Reshaping a minibinder against an SMI1/KNR4 family protein

The starting design is a 65-residue minibinder that lays two helices across a loop-rich face of its target, an SMI1/KNR4 family protein from Gammaproteobacteria.

Target sequence: MVCLSIKTNKELVNLQARYESGECMDIKDVVLILRDKHEPTPKPLRLPTEQEVNLAEQDLSFKFPEQYRYFVLNASNVVFGIREPGLVLPDMLPYLNLRVIAIDGWEAGVPKDFLSFCTDNGNYFTISNGGDIGYFDHDDGCHSILGGEFKDWIIEDWLELEDHS

Starting binder sequence: KELTPEERARALKKQKKNWTQVERNMGHLMKEYRKDPKSELTLHPIEINKRKMADIMAKIKALEQ

Here is the predicted structure of the unmutated complex.
Amino acid sequence: MVCLSIKTNKELVNLQARYESGECMDIKDVVLILRDKHEPTPKPLRLPTEQEVNLAEQDLSFKFPEQYRYFVLNASNVVFGIREPGLVLPDMLPYLNLRVIAIDGWEAGVPKDFLSFCTDNGNYFTISNGGDIGYFDHDDGCHSILGGEFKDWIIEDWLELEDHS
Amino acid sequence: KELTPEERARALKKQKKNWTQVERNMGHLMKEYRKDPKSELTLHPIEINKRKMADIMAKIKALEQ
């Protein structure tokens, strides 16, 4: 059996070099970087199972787009920076609970074909079934499309690795 | 690296926005904490958020110099 920690570290160095050279990354590459950025926590959360994700989709009547589903299964337990995307685990506090965030977003006026997946000072980052990223501003009640894919949201809005000013 | 005054102002505004977000999250945590002060569901997130608040304040103080 190959030593996974040595192989993993070499993969992370290579991914960082590719990112610094401006190469396009896929969601799997971004998740590896995100997991490497995981901040120390006293009691880290586990990742949800596939069955838990399937039940969340059924409960919300919302099919998760491919990149978001991959993130939920592989890195949704990451603690990093300021953003705290909603979690699919049982017994989550309301402000971290994806179901609560989603329902609150729809009640606030987020279109039914968009899922509110992360709060932003009373506003919401949203995602469609097709993977379009949106933003709901509670001050004017407007929902707008931001552009980019979910992986770009992780890179630009969560990890802040690119200048997005 | 030395920031321009404009870059410093944008960074400071961003950190103050981050403070507001973490303060809001801490408010939610404190409501749940008061209901059940021994629950591990609130104690660990409270500790994480205390560290985030300290980090943000340090950045604000550095930018205001």
């Amino acid at each position: 059996m190959v030593c996974l920690s040595i192989k993993t570290n070499k993969e992370l160095v290579n991914l960082q070099a590719r990112y610094e050279s401006g190469e396009c990354m896929d969601i799997k590459d971004v998740v590896l970087i995100l997991r490497d950025k995981h901040e120390p926590t006293p009691k880290p959360l586990r990742l949800p199972t596939e069955q838990e994700v399937n039940l969340a989709e059924q409960d919300l009547s919302f099919k998760f787009p491919e990149q978001y589903r991959y993130f939920v299964l592989n890195a949704s337990n990451v603690v990093f920076g300021i953003r705290e995307p909603g979690l699919v685990l049982p017994d989550m506090l309301p402000y971290l609970n994806l179901r609560v965030i989603a329902i609150d977003g729809w009640e606030a006026g987020v279109p039914k074909d968009f899922l509110s997946f992360c709060t932003d000072n009373g506003n919401y980052f949203t995602i469609s079934n097709g993977g379009d990223i949106g933003y709901f501003d509670h001050d004017d009640g407007c929902h707008s499309i931001l552009g980019g894919e979910f992986k770009d949201w992780i890179i630009e809005d969560w990890l802040e690795l690119e200048d997005h000013s | 690296k030395e920031l321009t005054p404009e870059e410093r102002a944008r960074a400071l505004k961003k950190q103050k926005k981050n403070w507001t977000q973490v303060e809001r999250n801490m408010g939610h945590l404190m409501k749940e904490y008061r209901k059940d002060p021994k629950s591990e569901l609130t104690l660990h997130p409270i500790e994480i958020n205390k560290r985030k608040m300290a980090d943000i304040m340090a950045k604000i103080k550095a930018l205001e110099q």

The first helix runs from the target's Glu160 and Asn121 past Ile82 to Tyr95 and Leu93. The second follows the target loop from Pro40 to Lys43 and also reaches Gly81 and Glu84. All structures here are computed, and every verdict on binding comes from a prediction about the interface, not from a measurement. Each variant changes the binder and is compared with the working design, the best one up to that point.

We begin on the second helix with glutamine in place of His44, which rests against the target's Pro42 and Lys43. The variant comes out ahead in the prediction and becomes the working design. Gln44 keeps those contacts, adds the target's Thr41 and hydrogen bonds to the backbone of Lys43. A flexible amide probably reaches that backbone more easily than a ring does.

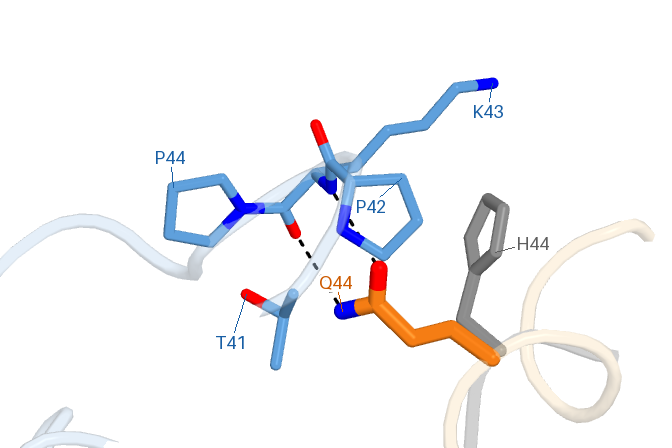
Glutamine in place of His44 beside the target's Thr41 to Pro44, with the old side chain gray, the new one orange and target residues blue. In every panel, a dashed line is a polar contact in that particular model; the text goes by what most predictions agree on, which may be fewer bonds.

A turn along the helix comes leucine in place of Ile48, which touches the target's Thr41 and Val79. Predicted affinity holds steady, so isoleucine stays. Leucine loses Thr41 but keeps Val79, suggesting that either greasy shape serves here.

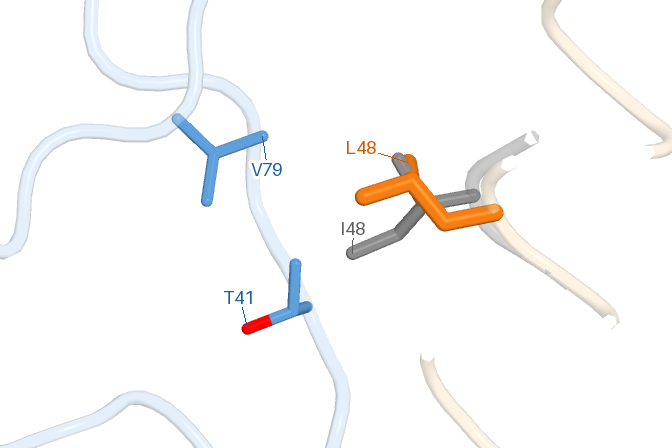
Leucine in place of Ile48, near the target's Thr41 and Val79.

The next variant has proline in place of Arg24 and glutamate in place of Arg51. Arg24 leans on the target's Asn121, while Arg51 pairs with Glu39 and hydrogen bonds to the backbone of Pro40. The predicted effect is strongly negative. Neither new residue holds a lasting contact, and the binder's Gln21 loosens its grip on Asn121. Proline may disturb the first helix, and glutamate may repel Glu39, but their shares of the loss cannot be separated.

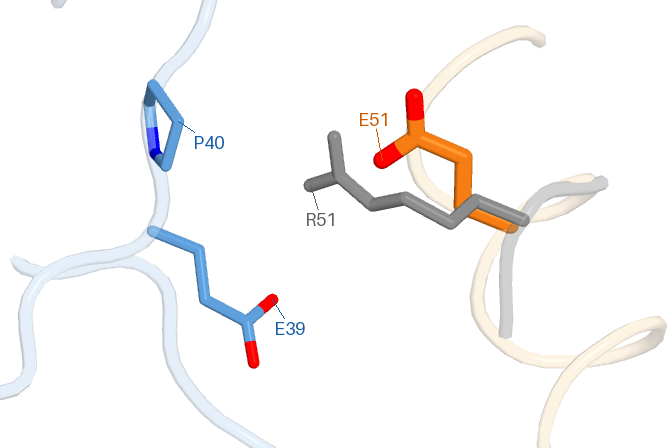
Glutamate in place of Arg51, with the target's Glu39 and Pro40.

Then comes valine in place of Ile56, a second-helix residue lying against the target's Ile82. Predicted affinity increases sharply, and valine joins the working design. Being smaller, it only grazes Ile82. It might relieve crowding, though the contacts do not explain so large a gain.

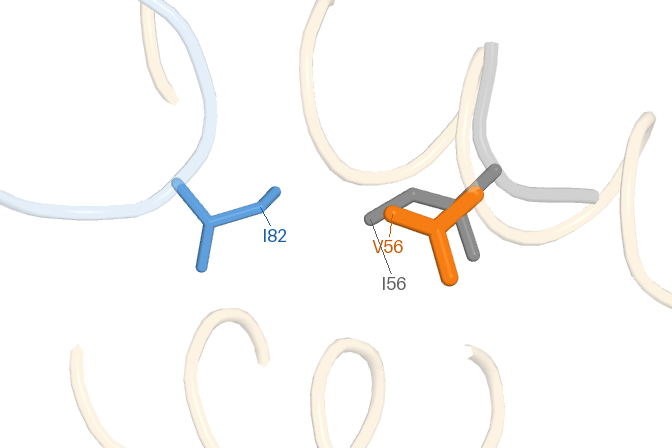
Valine in place of Ile56, next to the target's Ile82.

Another variant puts tryptophan in place of Lys52, which forms a salt bridge with the target's Glu84 and a hydrogen bond to the backbone of Gly81. The prediction hardly moves, and lysine remains. Tryptophan preserves the backbone bond, adds one to Glu39 and spreads over Val79, Gly81, Ile82 and Glu84. These gains may simply offset the lost charge pair.

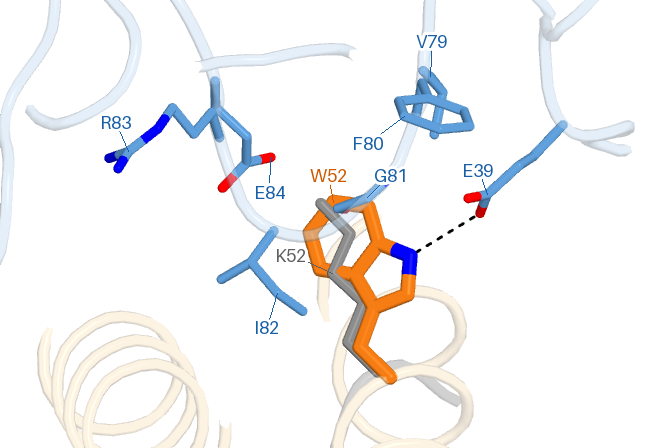
Tryptophan in place of Lys52, with the target's Glu39 and Val79 to Glu84.

Back at the target's Thr41 to Lys43 stretch, we have tyrosine in place of Gln44, the residue bonded to the backbone there. This variant scores below the working design. Tyrosine still covers Pro42 and Lys43 but, like the original histidine, lacks the Thr41 contact and the hydrogen bond, which supports the idea that glutamine's fit matters.

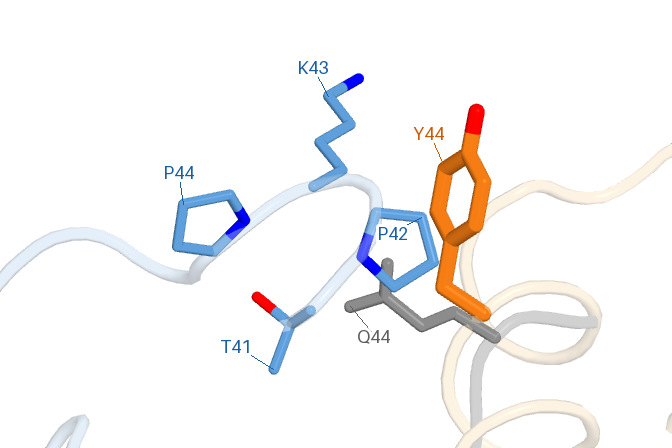
Tyrosine in place of Gln44, alongside the target's Thr41 to Pro44.

That same change is next combined with tyrosine in place of Asn18, a first-helix residue touching the target's Ile82. The pair comes out behind in the prediction. Tyr18 keeps Ile82 and hydrogen bonds to the target's Glu160, but Tyr44 again misses the backbone. Since Tyr44 is unfavorable alone, it could account for the decline, and Tyr18 does not rescue it.

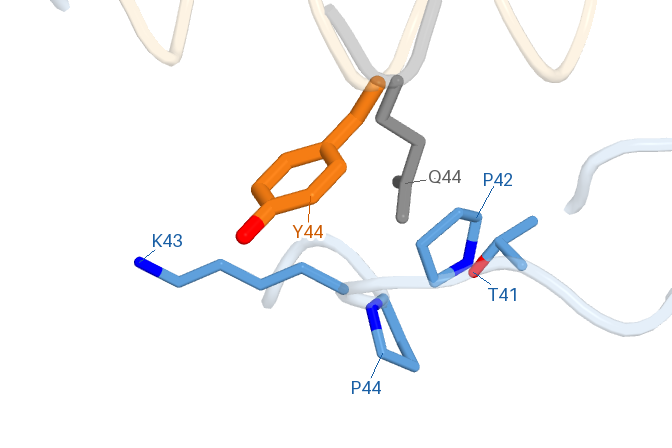
Tyrosine in place of Gln44 in the double variant, with the target's Thr41 to Pro44.

On the first helix, a variant carries alanine in place of Lys17 and leucine in place of Val22. Lys17 forms a salt bridge with the target's Asp120, and Val22 just brushes Ile82. The predicted effect is neutral, and neither change is kept. Alanine gives up the salt bridge but retains a main-chain hydrogen bond to the target's Asn121, while leucine settles against Ile82. The changes may cancel, or both may matter little.

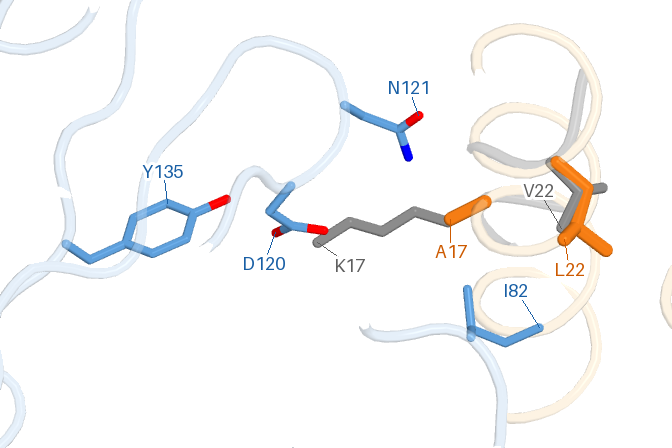
Alanine in place of Lys17 and leucine in place of Val22, with the target's Ile82, Asp120, Asn121 and Tyr135.

Now each helix gets a change: serine in place of Thr20, which touches the target's Asn121, and phenylalanine in place of Pro45, which touches Leu93. The variant scores above the working design, and both changes are carried forward. Ser20 hydrogen bonds to Asn121, and Phe45 nestles among the target's Leu45, Leu93 and Leu96. The binder's Leu41 also comes to rest on Met92 and Leu93, as its Thr42 leaves Leu93. Covering that oily patch is a plausible benefit, but neither change is tested alone.

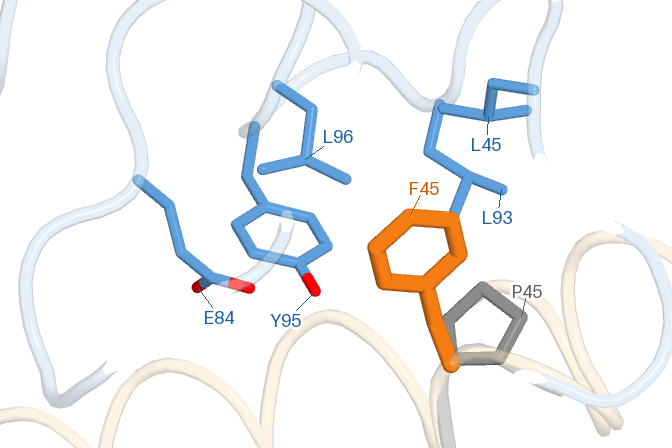
Phenylalanine in place of Pro45, with the target's Leu45, Glu84, Leu93, Tyr95 and Leu96.

Against those target leucines, the next change is tryptophan in place of Phe45. It comes out level in the prediction and is not adopted. The larger ring keeps Leu93 and Leu96 and trades the target's Leu45 for Val79, so the patch seems to have room for more than one shape.

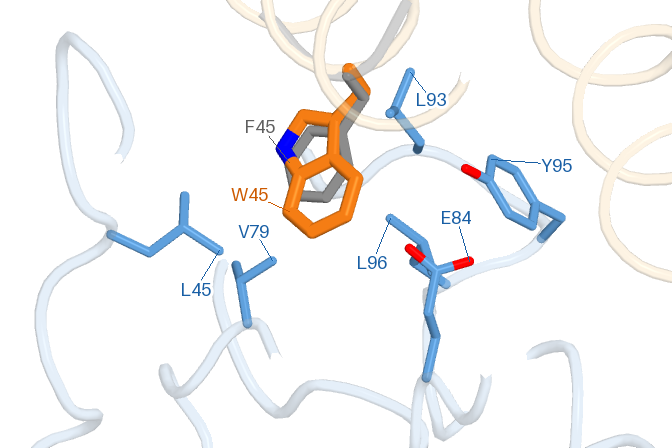
Tryptophan in place of Phe45, with the target's Leu45, Val79, Glu84, Leu93, Tyr95 and Leu96.

Nearby we have isoleucine in place of Leu41, which lies on the target's Met92 and Leu93. Predicted affinity is essentially unchanged, and leucine stays. Isoleucine meets the same partners, as might be expected from its matching size and greasiness.

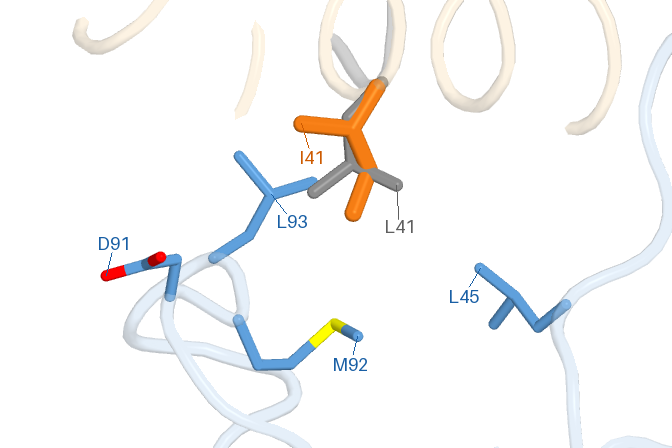
Isoleucine in place of Leu41, near the target's Leu45 and Asp91 to Leu93.

Returning to the ring that sits on the target's Leu45, Leu93 and Leu96, a variant has tyrosine in place of Phe45. It scores about even with the working design, which keeps phenylalanine. Tyrosine touches the same leucines, and its hydroxyl appears to add nothing.

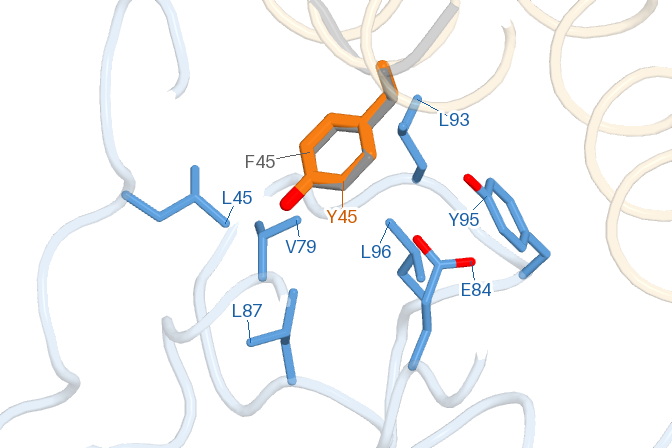
Tyrosine in place of Phe45, with the target's Leu45, Val79, Glu84, Leu87, Leu93, Tyr95 and Leu96.

The following variant combines aspartate in place of Glu32 with isoleucine in place of Lys52. Glu32, on the first helix, lies against the target's Leu93 and Pro94, while Lys52 holds Gly81 and Glu84. Predicted affinity decreases. The shorter aspartate loses Pro94, and isoleucine only skims Gly81 and Ile82. Unlike tryptophan, it offers nothing to replace lysine's polar bonds, a likely cost, although aspartate may contribute too.

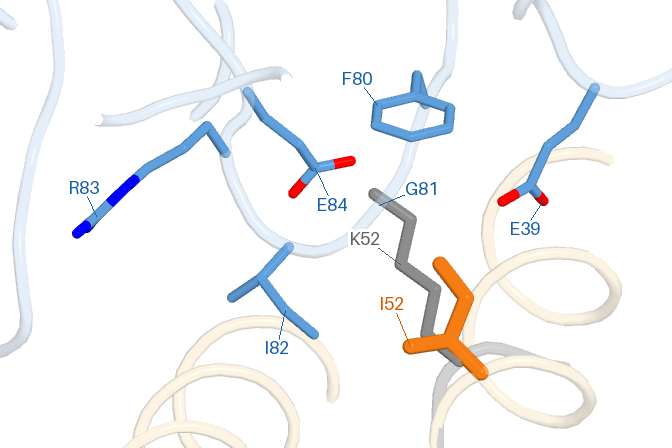
Isoleucine in place of Lys52, with the target's Glu39 and Phe80 to Glu84.

Next is tyrosine in place of Leu41, the binder's contact with the target's Met92 and Leu93. The predicted effect is negative. Tyrosine leaves both residues and touches the target's Leu45 instead, perhaps because its long, polar-tipped ring fits poorly where leucine sits.

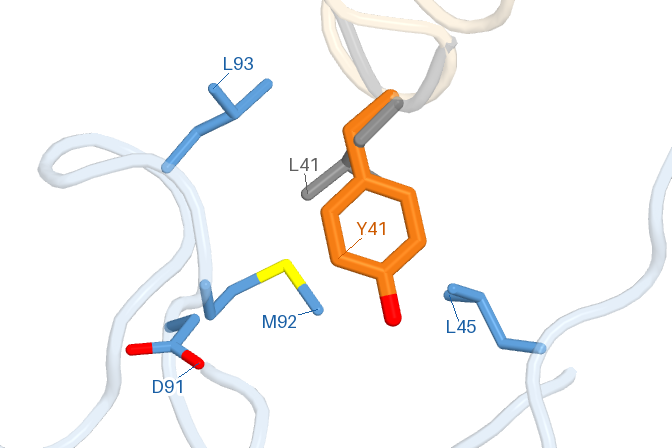
Tyrosine in place of Leu41, near the target's Leu45 and Asp91 to Leu93.

Another change is asparagine in place of Glu32, beside the target's Leu93 and Pro94. It makes no real difference to the prediction, so glutamate stays. Asparagine loses Pro94 just as aspartate does, suggesting that this contact is dispensable. That points toward Ile52 in the earlier pair, without ruling out an effect of aspartate's charge.

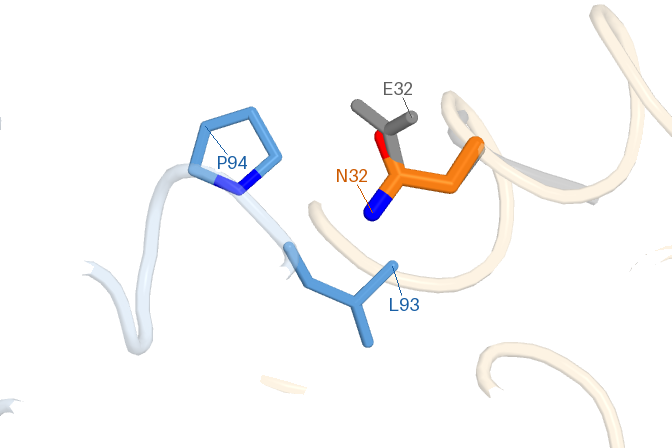
Asparagine in place of Glu32, with the target's Leu93 and Pro94.

A further variant has isoleucine in place of Asn18, which touches the target's Ile82, and phenylalanine in place of Leu41, which touches Met92 and Leu93. It comes out far behind in the prediction. Both new residues keep the old partners, and Phe41 adds the target's Leu45. However, the binder's Lys14 shifts from the target's Glu160 to Leu161, and Ser20 loses its bond to Asn121. The first helix may be displaced, but neither change can be singled out.

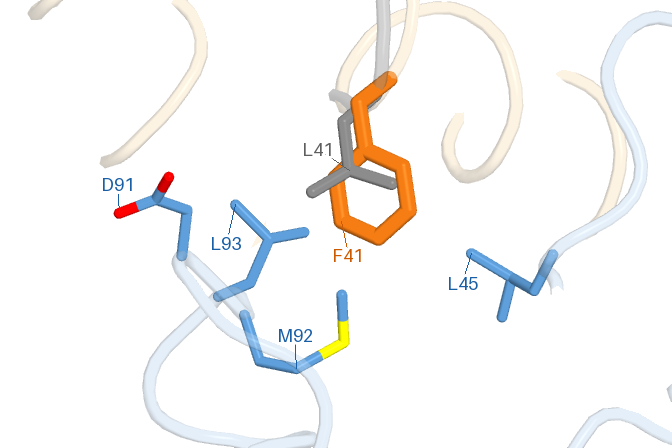
Phenylalanine in place of Leu41, near the target's Leu45 and Asp91 to Leu93.

The best design overall carries Ser20, Gln44, Phe45 and Val56. It scores far above the start, and its interface is predicted with confidence.

Final binder sequence: KELTPEERARALKKQKKNWSQVERNMGHLMKEYRKDPKSELTLQFIEINKRKMADVMAKIKALEQ

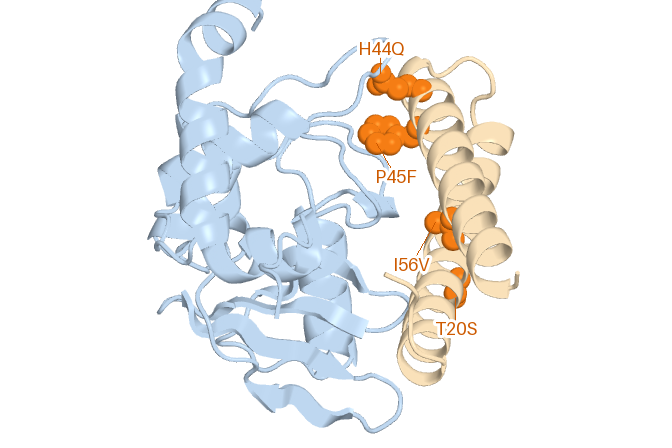
The final complex, with the target pale blue, the binder pale orange and side chains that differ from the start as orange spheres.

For this target, the predictions favor a binder that covers the hydrophobic patch around Leu93 and hydrogen bonds to the neighboring loops. On the second helix, that means an aromatic ring at 45, leucine or isoleucine at 41 and 48, glutamine at 44 for the target's Lys43 backbone, and the smaller valine at 56. Arg51 suits the target's acidic Glu39, and position 52 appears to need a side chain that can bond to the Gly81 backbone, as lysine and tryptophan do.

On the first helix, the favored model has Ser20, Gln21 and Arg24 around the target's Asn121, Lys14 paired with Glu160, and Asn25, His28 and Leu29 against Tyr95, though none of these is tested singly. The predictions argue against tyrosine at binder positions 41 and 44, and against the combinations of Pro24 with Glu51, Asp32 with Ile52, and Ile18 with Phe41. Extra bulk is no reliable route to better predicted binding here, especially when it comes at the cost of a polar anchor.